# Recognition of the UmuC domain of DNA polymerase IV by a helical minibinder

The surface covered by the binder combined a hydrophobic patch, an exposed stretch of loop backbone and a few charged side chains. It belonged to the UmuC domain of DNA polymerase IV from Clostridium acetobutylicum.

Target sequence: IFHVDVNSAFLSWTAVEKLKNGEDIDIRKVPSVIGGDEKSRHGVVLAKSTPAKKYGIVTGESLYHARKKCPNILVFPPRFDTYRKASESMMNLLKRFTPHIEKYSIDECFMDVTNDLRGMESVEFASIIKERIKNELGFTVNVGISTNRLLAKMASELNKPDKINTLYKHEIKDKMWPLPVGELFMVG

Starting binder: NSGRRRRIARAARRLVRLLIKYRGLKFSELSEETREEIYSLIEELADPDGIDAFRDAKEEANQ

Folding the sequences together gives this model.
Amino acid sequence: IFHVDVNSAFLSWTAVEKLKNGEDIDIRKVPSVIGGDEKSRHGVVLAKSTPAKKYGIVTGESLYHARKKCPNILVFPPRFDTYRKASESMMNLLKRFTPHIEKYSIDECFMDVTNDLRGMESVEFASIIKERIKNELGFTVNVGISTNRLLAKMASELNKPDKINTLYKHEIKDKMWPLPVGELFMVG
Amino acid sequence: NSGRRRRIARAARRLVRLLIKYRGLKFSELSEETREEIYSLIEELADPDGIDAFRDAKEEANQ
């Protein structure tokens, strides 16, 4: 089982659209966030860039608090039609590798590739998929690999971004036991 | 099958309860018995409906 999870999806998809429209700046490379509901003063961070993460900005916090942490942060509105199109493009690309795809959310899916490896190692197959998404669609994903959907999803969170992580039964002691219990609670 | 789904839902709720109870600790800081229970529950949730049951249990716990 692979779990494919788009890295900072709303922000990455907005960045790709802006670059396709001829903008010079990749917002993924500056302190930026996608801010929901800016009109109501109750706006929250929906997604953040890696530079914004360095200021301690977290998904779900108010835009007010985010601006206090980083006064010069760029805020962009959500563009859900863009997100639907990007998600559909990714799903169509993934279908070229296997028919066994289960959409979990707009930015996450599971793939059962058991019968599609053709003798290839699972990490190698995941690497081909991850690089194909990056080269054709312009954004990065994490791929988590295990025999179990829940463990595959946890694996995709281990090291980010643009990573392939495995979490098999024989790896649980070395990879999962050192983690906070709260990490598994955040899965899903 | 409603019996299977009820069993999976119970496993998901139990797992979420344990994760909330111990969220301030690392897995390595739990007893071997507790880690084995958590892993056993994760394996019960390997069912195709397990990931959704886990999501539902988390949403219920956050209300």

All structures and binding effects were computed from modelled interfaces, and none was measured.

The binder had three helices and 63 residues, so every residue numbered above 100 here is the target's. Helix 1 lay against Val181 and Phe185, and the following loop paired with the backbone of Trp177, Leu179 and Val181. Helix 2 ran from Trp177 to Leu150, and helix 3 reached Tyr104. Each variant was made from, and compared with, the best design so far.

## The hydrophobic patch and the backbone beside it

The first variant combined I42Y, R55W and K58N. Ile42 in helix 2 had rested on Leu150, Leu151 and Leu184. In helix 3, Arg55 had hydrogen-bonded to Tyr104, and Lys58 to the backbone of Phe185, Val187 and Gly188. The edits were predicted to impair binding severely. The binder could not be placed reliably, leaving crowding at the leucines and lost hydrogen bonds as possible causes.

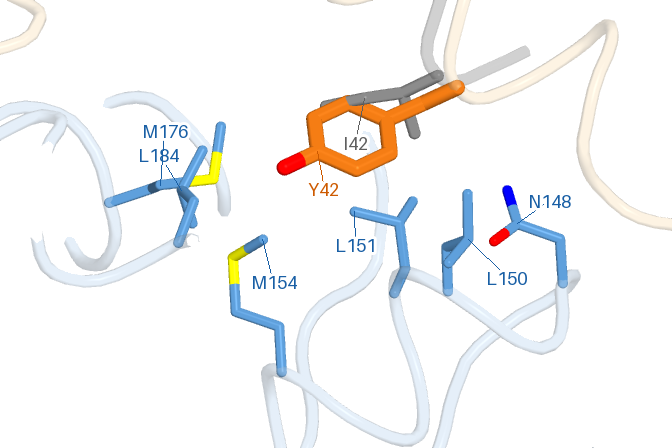
I42Y beside Leu150, Leu151 and Leu184, with the old side chain gray, the new one orange and target residues blue. Here and below, any dashes link polar atoms that lie close in one sampled model; the text follows the consensus of the predictions, so the two can differ.

Next came L19I, F54Y and K58L. Leu19 in helix 1 had touched Val181, Leu184 and Phe185, Phe54 in helix 3 had touched Leu150 and Val187, and Lys58 had bonded to target backbone. Predicted binding was about the same, and the edits were not kept. Ile19 and Leu58 reached Met186, while Tyr54 hydrogen-bonded to the Phe185 backbone, perhaps compensating for the lysine.

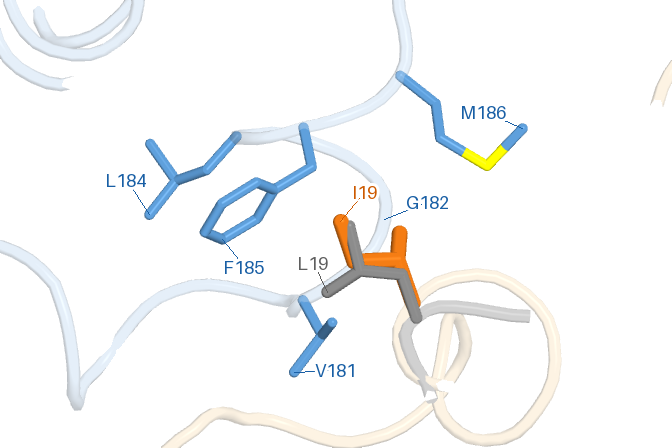
L19I near Val181, Phe185 and Met186.

F27S and R35S changed the loop and helix 2. Phe27 had nestled among Met176, Trp177, Pro180, Val181 and Leu184, and Arg35 had lain against Trp177. This variant came out far behind in the prediction. No dependable pose emerged, plausibly because serines were too small and polar to cover this nonpolar surface.

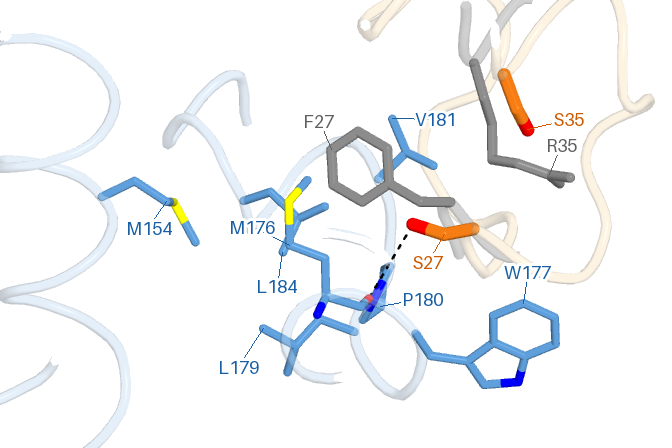
F27S and R35S with Met176, Trp177, Val181 and Leu184.

Another variant carried I20L, F27W and Y39E. Ile20 had touched Phe185, Phe27 had sat by Met176 and Trp177, and Tyr39 had leaned on Lys169 and Ile172. The prediction probably favored the starting design, which stayed. Trp27 kept the backbone bonds and most of the packing, Leu20 met Val187, and Glu39 only grazed the target. Thinner packing along helix 2, where Ile42 also left Leu150, may have mattered.

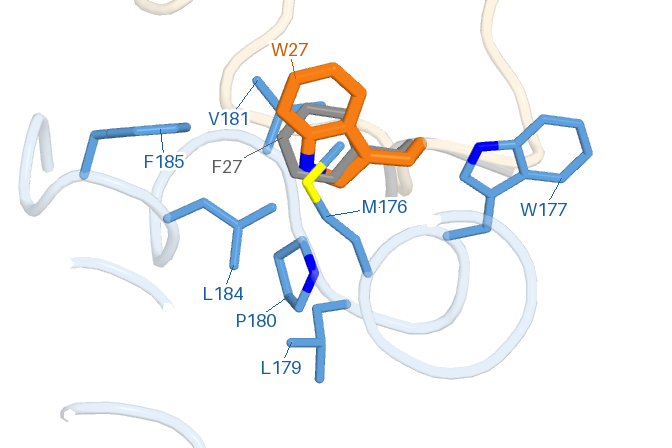
F27W among Met176, Trp177, Val181 and Leu184.

## Around Val181, Arg149 and Lys169

Y22R and A46D followed. Tyr22 in helix 1 had rested on Val181, while Ala46, in the loop after helix 2, had scarcely reached Asn148 and Arg149. The pair was predicted to improve binding greatly and became part of the best design so far. Arg22 made little contact, but Asp46 met Asn148, hydrogen-bonded to the Arg149 backbone and formed a salt bridge with its side chain. A short carboxylate suits such a site and was the likelier cause, although the edits were not separated.

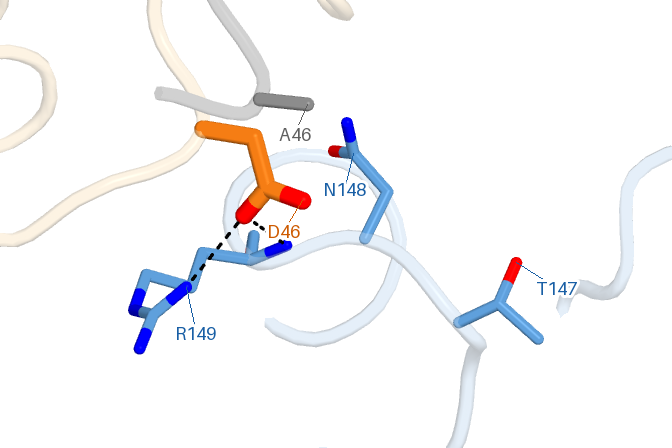
A46D beside Thr147, Asn148 and Arg149.

L19I and E43D were made on this new background, where Leu19 touched Val181 and Phe185, and Glu43 in helix 2 paired with Lys169. The combination was predicted to be severely damaging and was dropped. Ile19 kept its neighbors and Asp43 kept the salt bridge, so the edited sites offered no explanation. Elsewhere, Tyr39 lost a hydrogen bond to Trp177 and Ile42 lost Leu150.

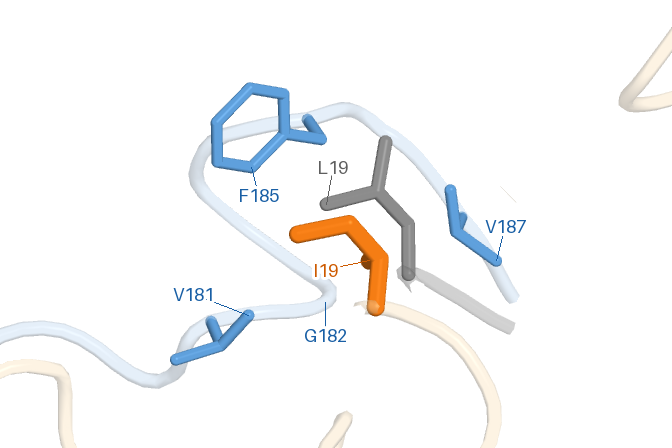
L19I with Val181, Phe185 and Val187.

K26P and D47S altered both binder loops. Lys26 had lain against Pro178 and Leu179, and Asp47 had brushed Arg149. The variant came out ahead in the prediction, and both edits were carried forward. Neither new residue made much contact, but Phe27 regained Val181. Proline restricts the backbone and may have steadied the loop in its bound shape.

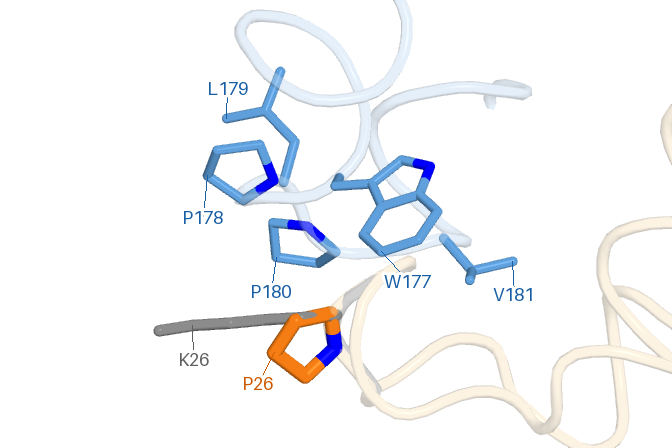
K26P alongside the target segment from Trp177 to Val181.

I20M, D46A and K58L were then tried together. Ile20 had touched Val187, Asp46 had engaged Arg149, and Lys58 had bonded to the Phe185 backbone. A large loss of binding was predicted. Met20 reached Met186, Leu58 hardly met the target, and Ala46 had a backbone hydrogen bond to Arg149 but no salt bridge. This fitted an important role for the aspartate, although the lysine's bond vanished too.

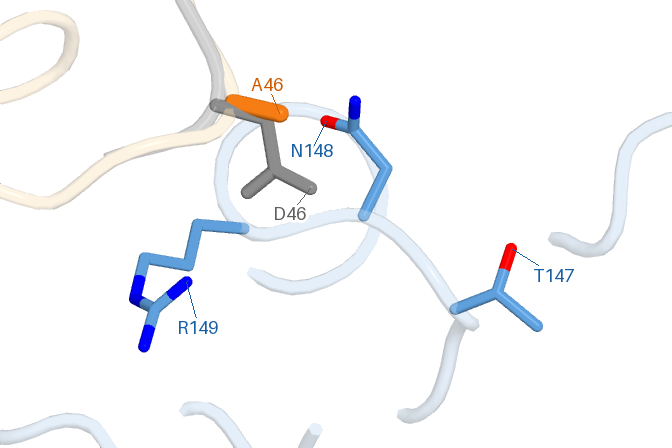
D46A next to Asn148 and Arg149.

## The surface from Trp177 to Gly188

The next variant joined L19I, S28G and N62Q. Leu19 had contacted Val181, Phe185 and Val187, loop residue Ser28 had touched and hydrogen-bonded to Trp177, and Asn62 in helix 3 had lacked a steady partner. The set was predicted to be slightly advantageous and was kept. Ile19 had the same partners, Gly28 preserved the backbone pairing, and Gln62 skimmed Val187 and Gly188. Binder residues Leu15 and Ile38 now reached Phe185, which may explain the small gain.

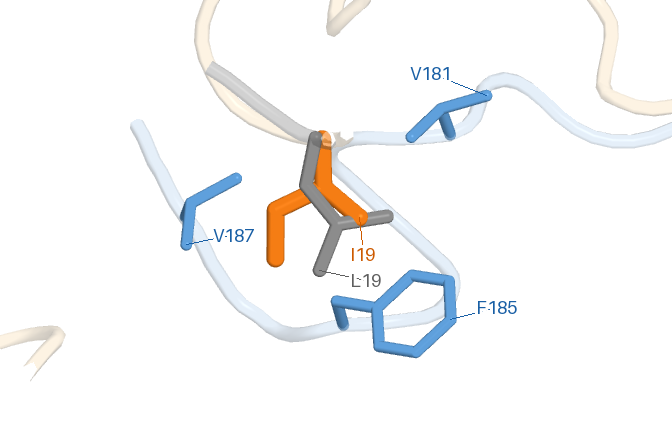
L19I facing Val181, Phe185 and Val187.

F27L and K58I replaced the ring lying against Met176, Trp177, Val181 and Leu184, and the lysine bonded to Phe185. They were predicted to impair binding and were set aside. Leu27 kept the same partners, whereas Ile58 could not supply the hydrogen bond. Either that loss or the leucine's smaller surface could have been responsible.

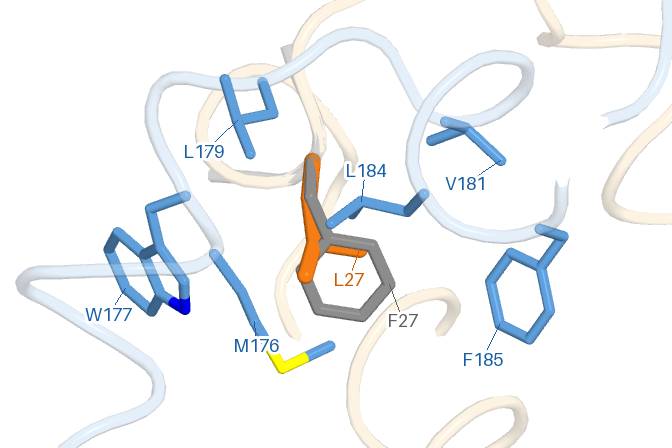
F27L amid Met176, Trp177, Val181 and Leu184.

R22Y, E43D and Q62M came next. Arg22 had grazed Val181, Glu43 had paired with Lys169, and Gln62 had lightly touched Val187 and Gly188. The variant drew level in the prediction and was not adopted. Tyr22 remained marginal, Asp43 held the salt bridge, and Met62 settled on Val187. This suggested that Arg22 contributed little and that E43D was not harmful in every setting.

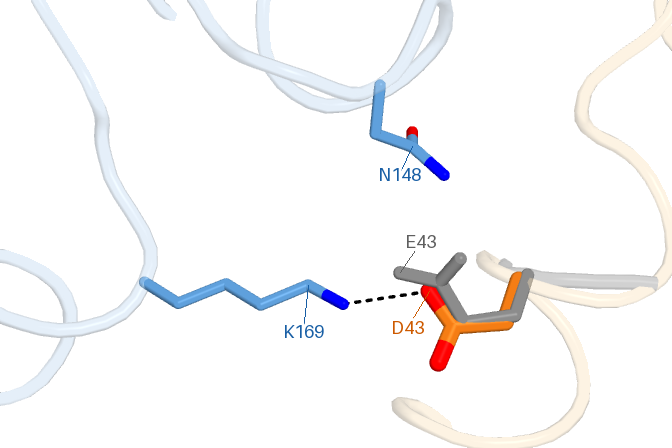
E43D near Asn148 and Lys169.

## The surface beneath helix 2

D46E and K58W enlarged the aspartate engaged with Asn148 and Arg149, and the lysine bonded to Phe185. Predicted binding fell sharply. Glu46 retained a salt bridge but lost the close packing, and Trp58 touched Val187 without the hydrogen bond. Leu15 and Ile38 also left Phe185. The longer acid may have fitted poorly, or the indole may have disturbed its surroundings.

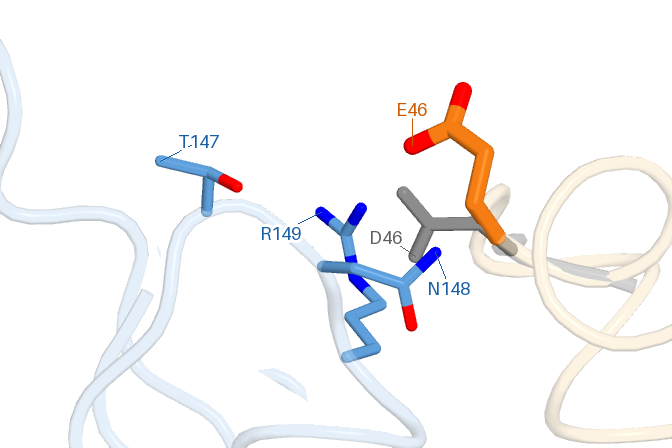
D46E with Thr147, Asn148 and Arg149.

G28D, I42E and D46R each placed a new charge. Gly28 had paired with the Trp177 backbone, Ile42 had sat on Leu150, Leu151 and Phe185, and Asp46 had bridged to Arg149. The variant fell far behind in the prediction, with no trustworthy pose. A carboxylate on a hydrophobic patch and an arginine facing another arginine were both plausible causes.

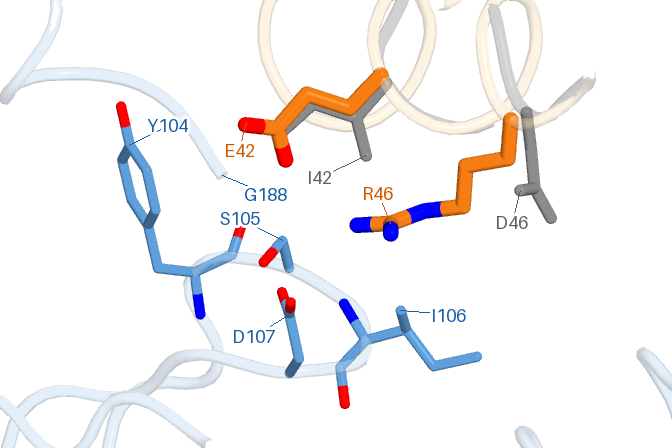
D46R and I42E, with the earlier binder superposed on the variant's pose and Tyr104, Ile106, Asp107 and Gly188 drawn.

I19L and I42L exchanged isomers. Ile19 had touched Val181, Phe185 and Val187, and Ile42 had touched Leu150, Leu151 and Phe185. The exchange was predicted to be tolerated, without gain, so the isoleucines stayed. Leu42 reproduced the old contacts and Leu19 gave up only Val187, suggesting that size and hydrophobicity mattered more than branching.

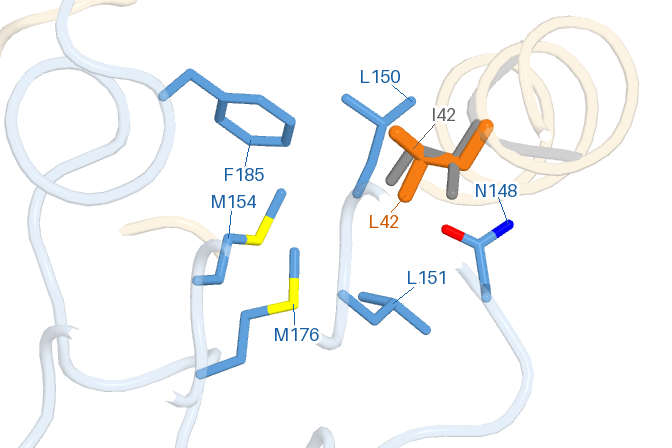
I42L against Leu150, Leu151 and Phe185.

A further variant held R35V, I42F and S47E. Arg35 had rested on Trp177, Ile42 had covered Leu150, Leu151 and Phe185, and Ser47 had just reached Arg149. These edits were predicted to be highly damaging. The binder's placement was uncertain, but an oversized ring at position 42 or lost cover on Trp177 could have contributed.

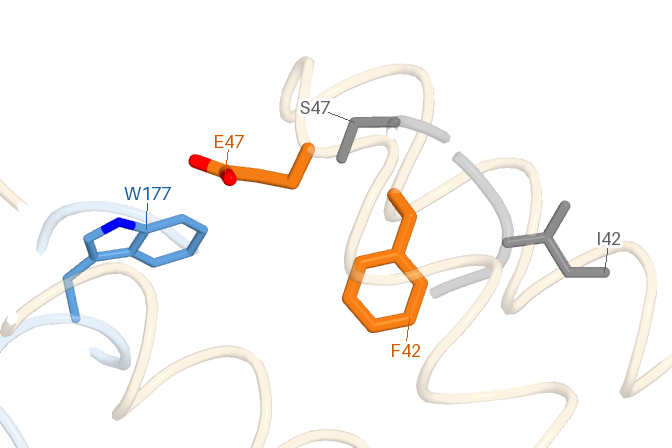
I42F and S47E, with the earlier binder superposed on the variant's pose and Trp177 drawn.

R35V was also paired with E43H, changing the residues that had lain on Trp177 and bridged to Lys169. The prediction put this variant far behind the best design so far. Val35 had no stable contact, His43 merely brushed Asn148, and the binder shifted, taking Ile19 from Val181 and Phe185 to Trp177. One or both of the original side chains probably helped hold the binder in register.

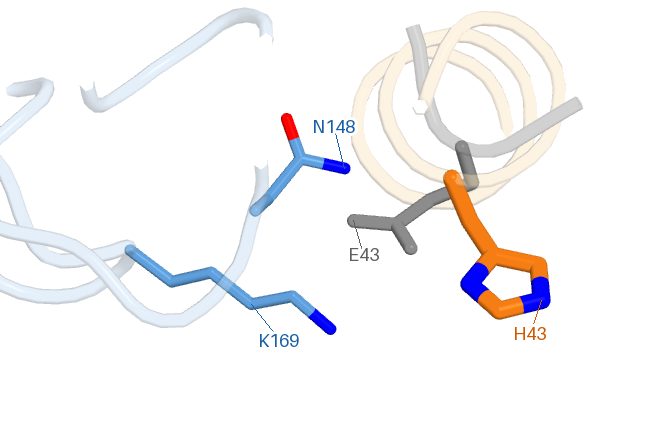
E43H beside Asn148 and Lys169.

L15F, I42Y and I51F put an aromatic residue in each helix. Leu15 had touched Phe185, Ile42 had sat on the patch around Leu150, and Ile51 had met Tyr104, Phe110, Arg149 and Leu150. Binding was predicted to be greatly impaired. Phe15 added Leu150, but Tyr42 left the patch for Ile172, and Phe51 lost Tyr104 and Leu150. As with earlier rings at position 42, excess bulk was a reasonable inference.

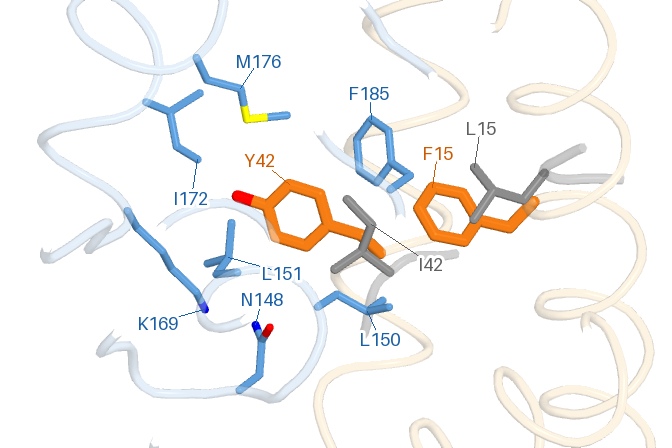
I42Y and L15F with Leu150, Leu151, Ile172 and Phe185.

R22W and Y39I replaced an arginine that had grazed Val181 and a tyrosine that had touched Ile172 and hydrogen-bonded to Trp177. Predicted binding was essentially unchanged, and neither edit was kept. Both new residues made only faint contact, while Ile42 gained Met154. The tyrosine's hydrogen bond therefore appeared dispensable in this setting.

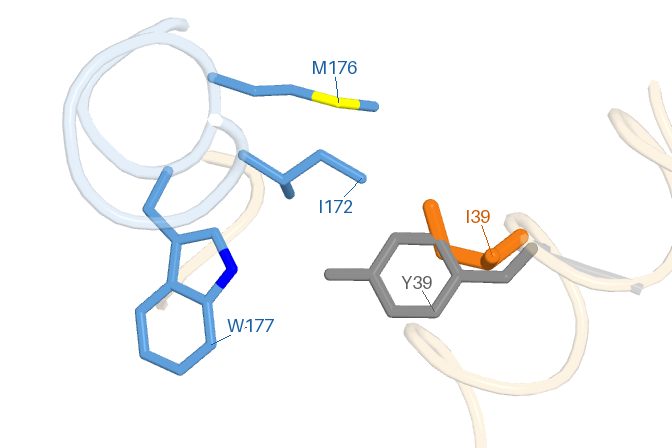
Y39I near Ile172, Met176 and Trp177.

## The interface as a whole

The best design overall carried L19I, Y22R, K26P, S28G, A46D, D47S and N62Q. It came out far ahead of the starting design in the prediction, with a confidently modelled interface.

Final binder: NSGRRRRIARAARRLVRLIIKRRGLPFGELSEETREEIYSLIEELDSPDGIDAFRDAKEEAQQ

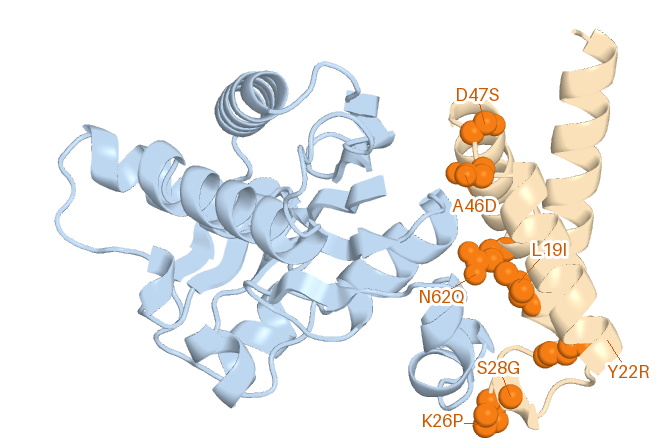
The final complex, with the target pale blue, the binder pale orange and side chains that differ from the start as orange spheres.

The predictions favored a hydrophobic center with well-matched polar contacts around it, although every variant combined edits and individual roles remained inferences. At the center, they favored isoleucine or leucine at binder position 42 against Leu150, Leu151 and Phe185, with aliphatic residues at 15, 19, 38 and 51 extending the cover. They also favored phenylalanine at 27, in a loop paired with the target backbone and possibly steadied by Pro26.

Around this center, the preferred residues were aspartate at 46 for Arg149, an acid at 43 for Lys169, and arginine at 35 against Trp177. A hydrogen-bond donor to the Phe185 backbone, here Lys58, also seemed useful, and Arg55 remained bonded to Tyr104. Positions 22 and 62 were permissive, and 39 accepted isoleucine.

The predictions disfavored variants with a ring or a charge at 42, a smaller side chain at 27 or 35, or any tested replacement of Asp46, even glutamate.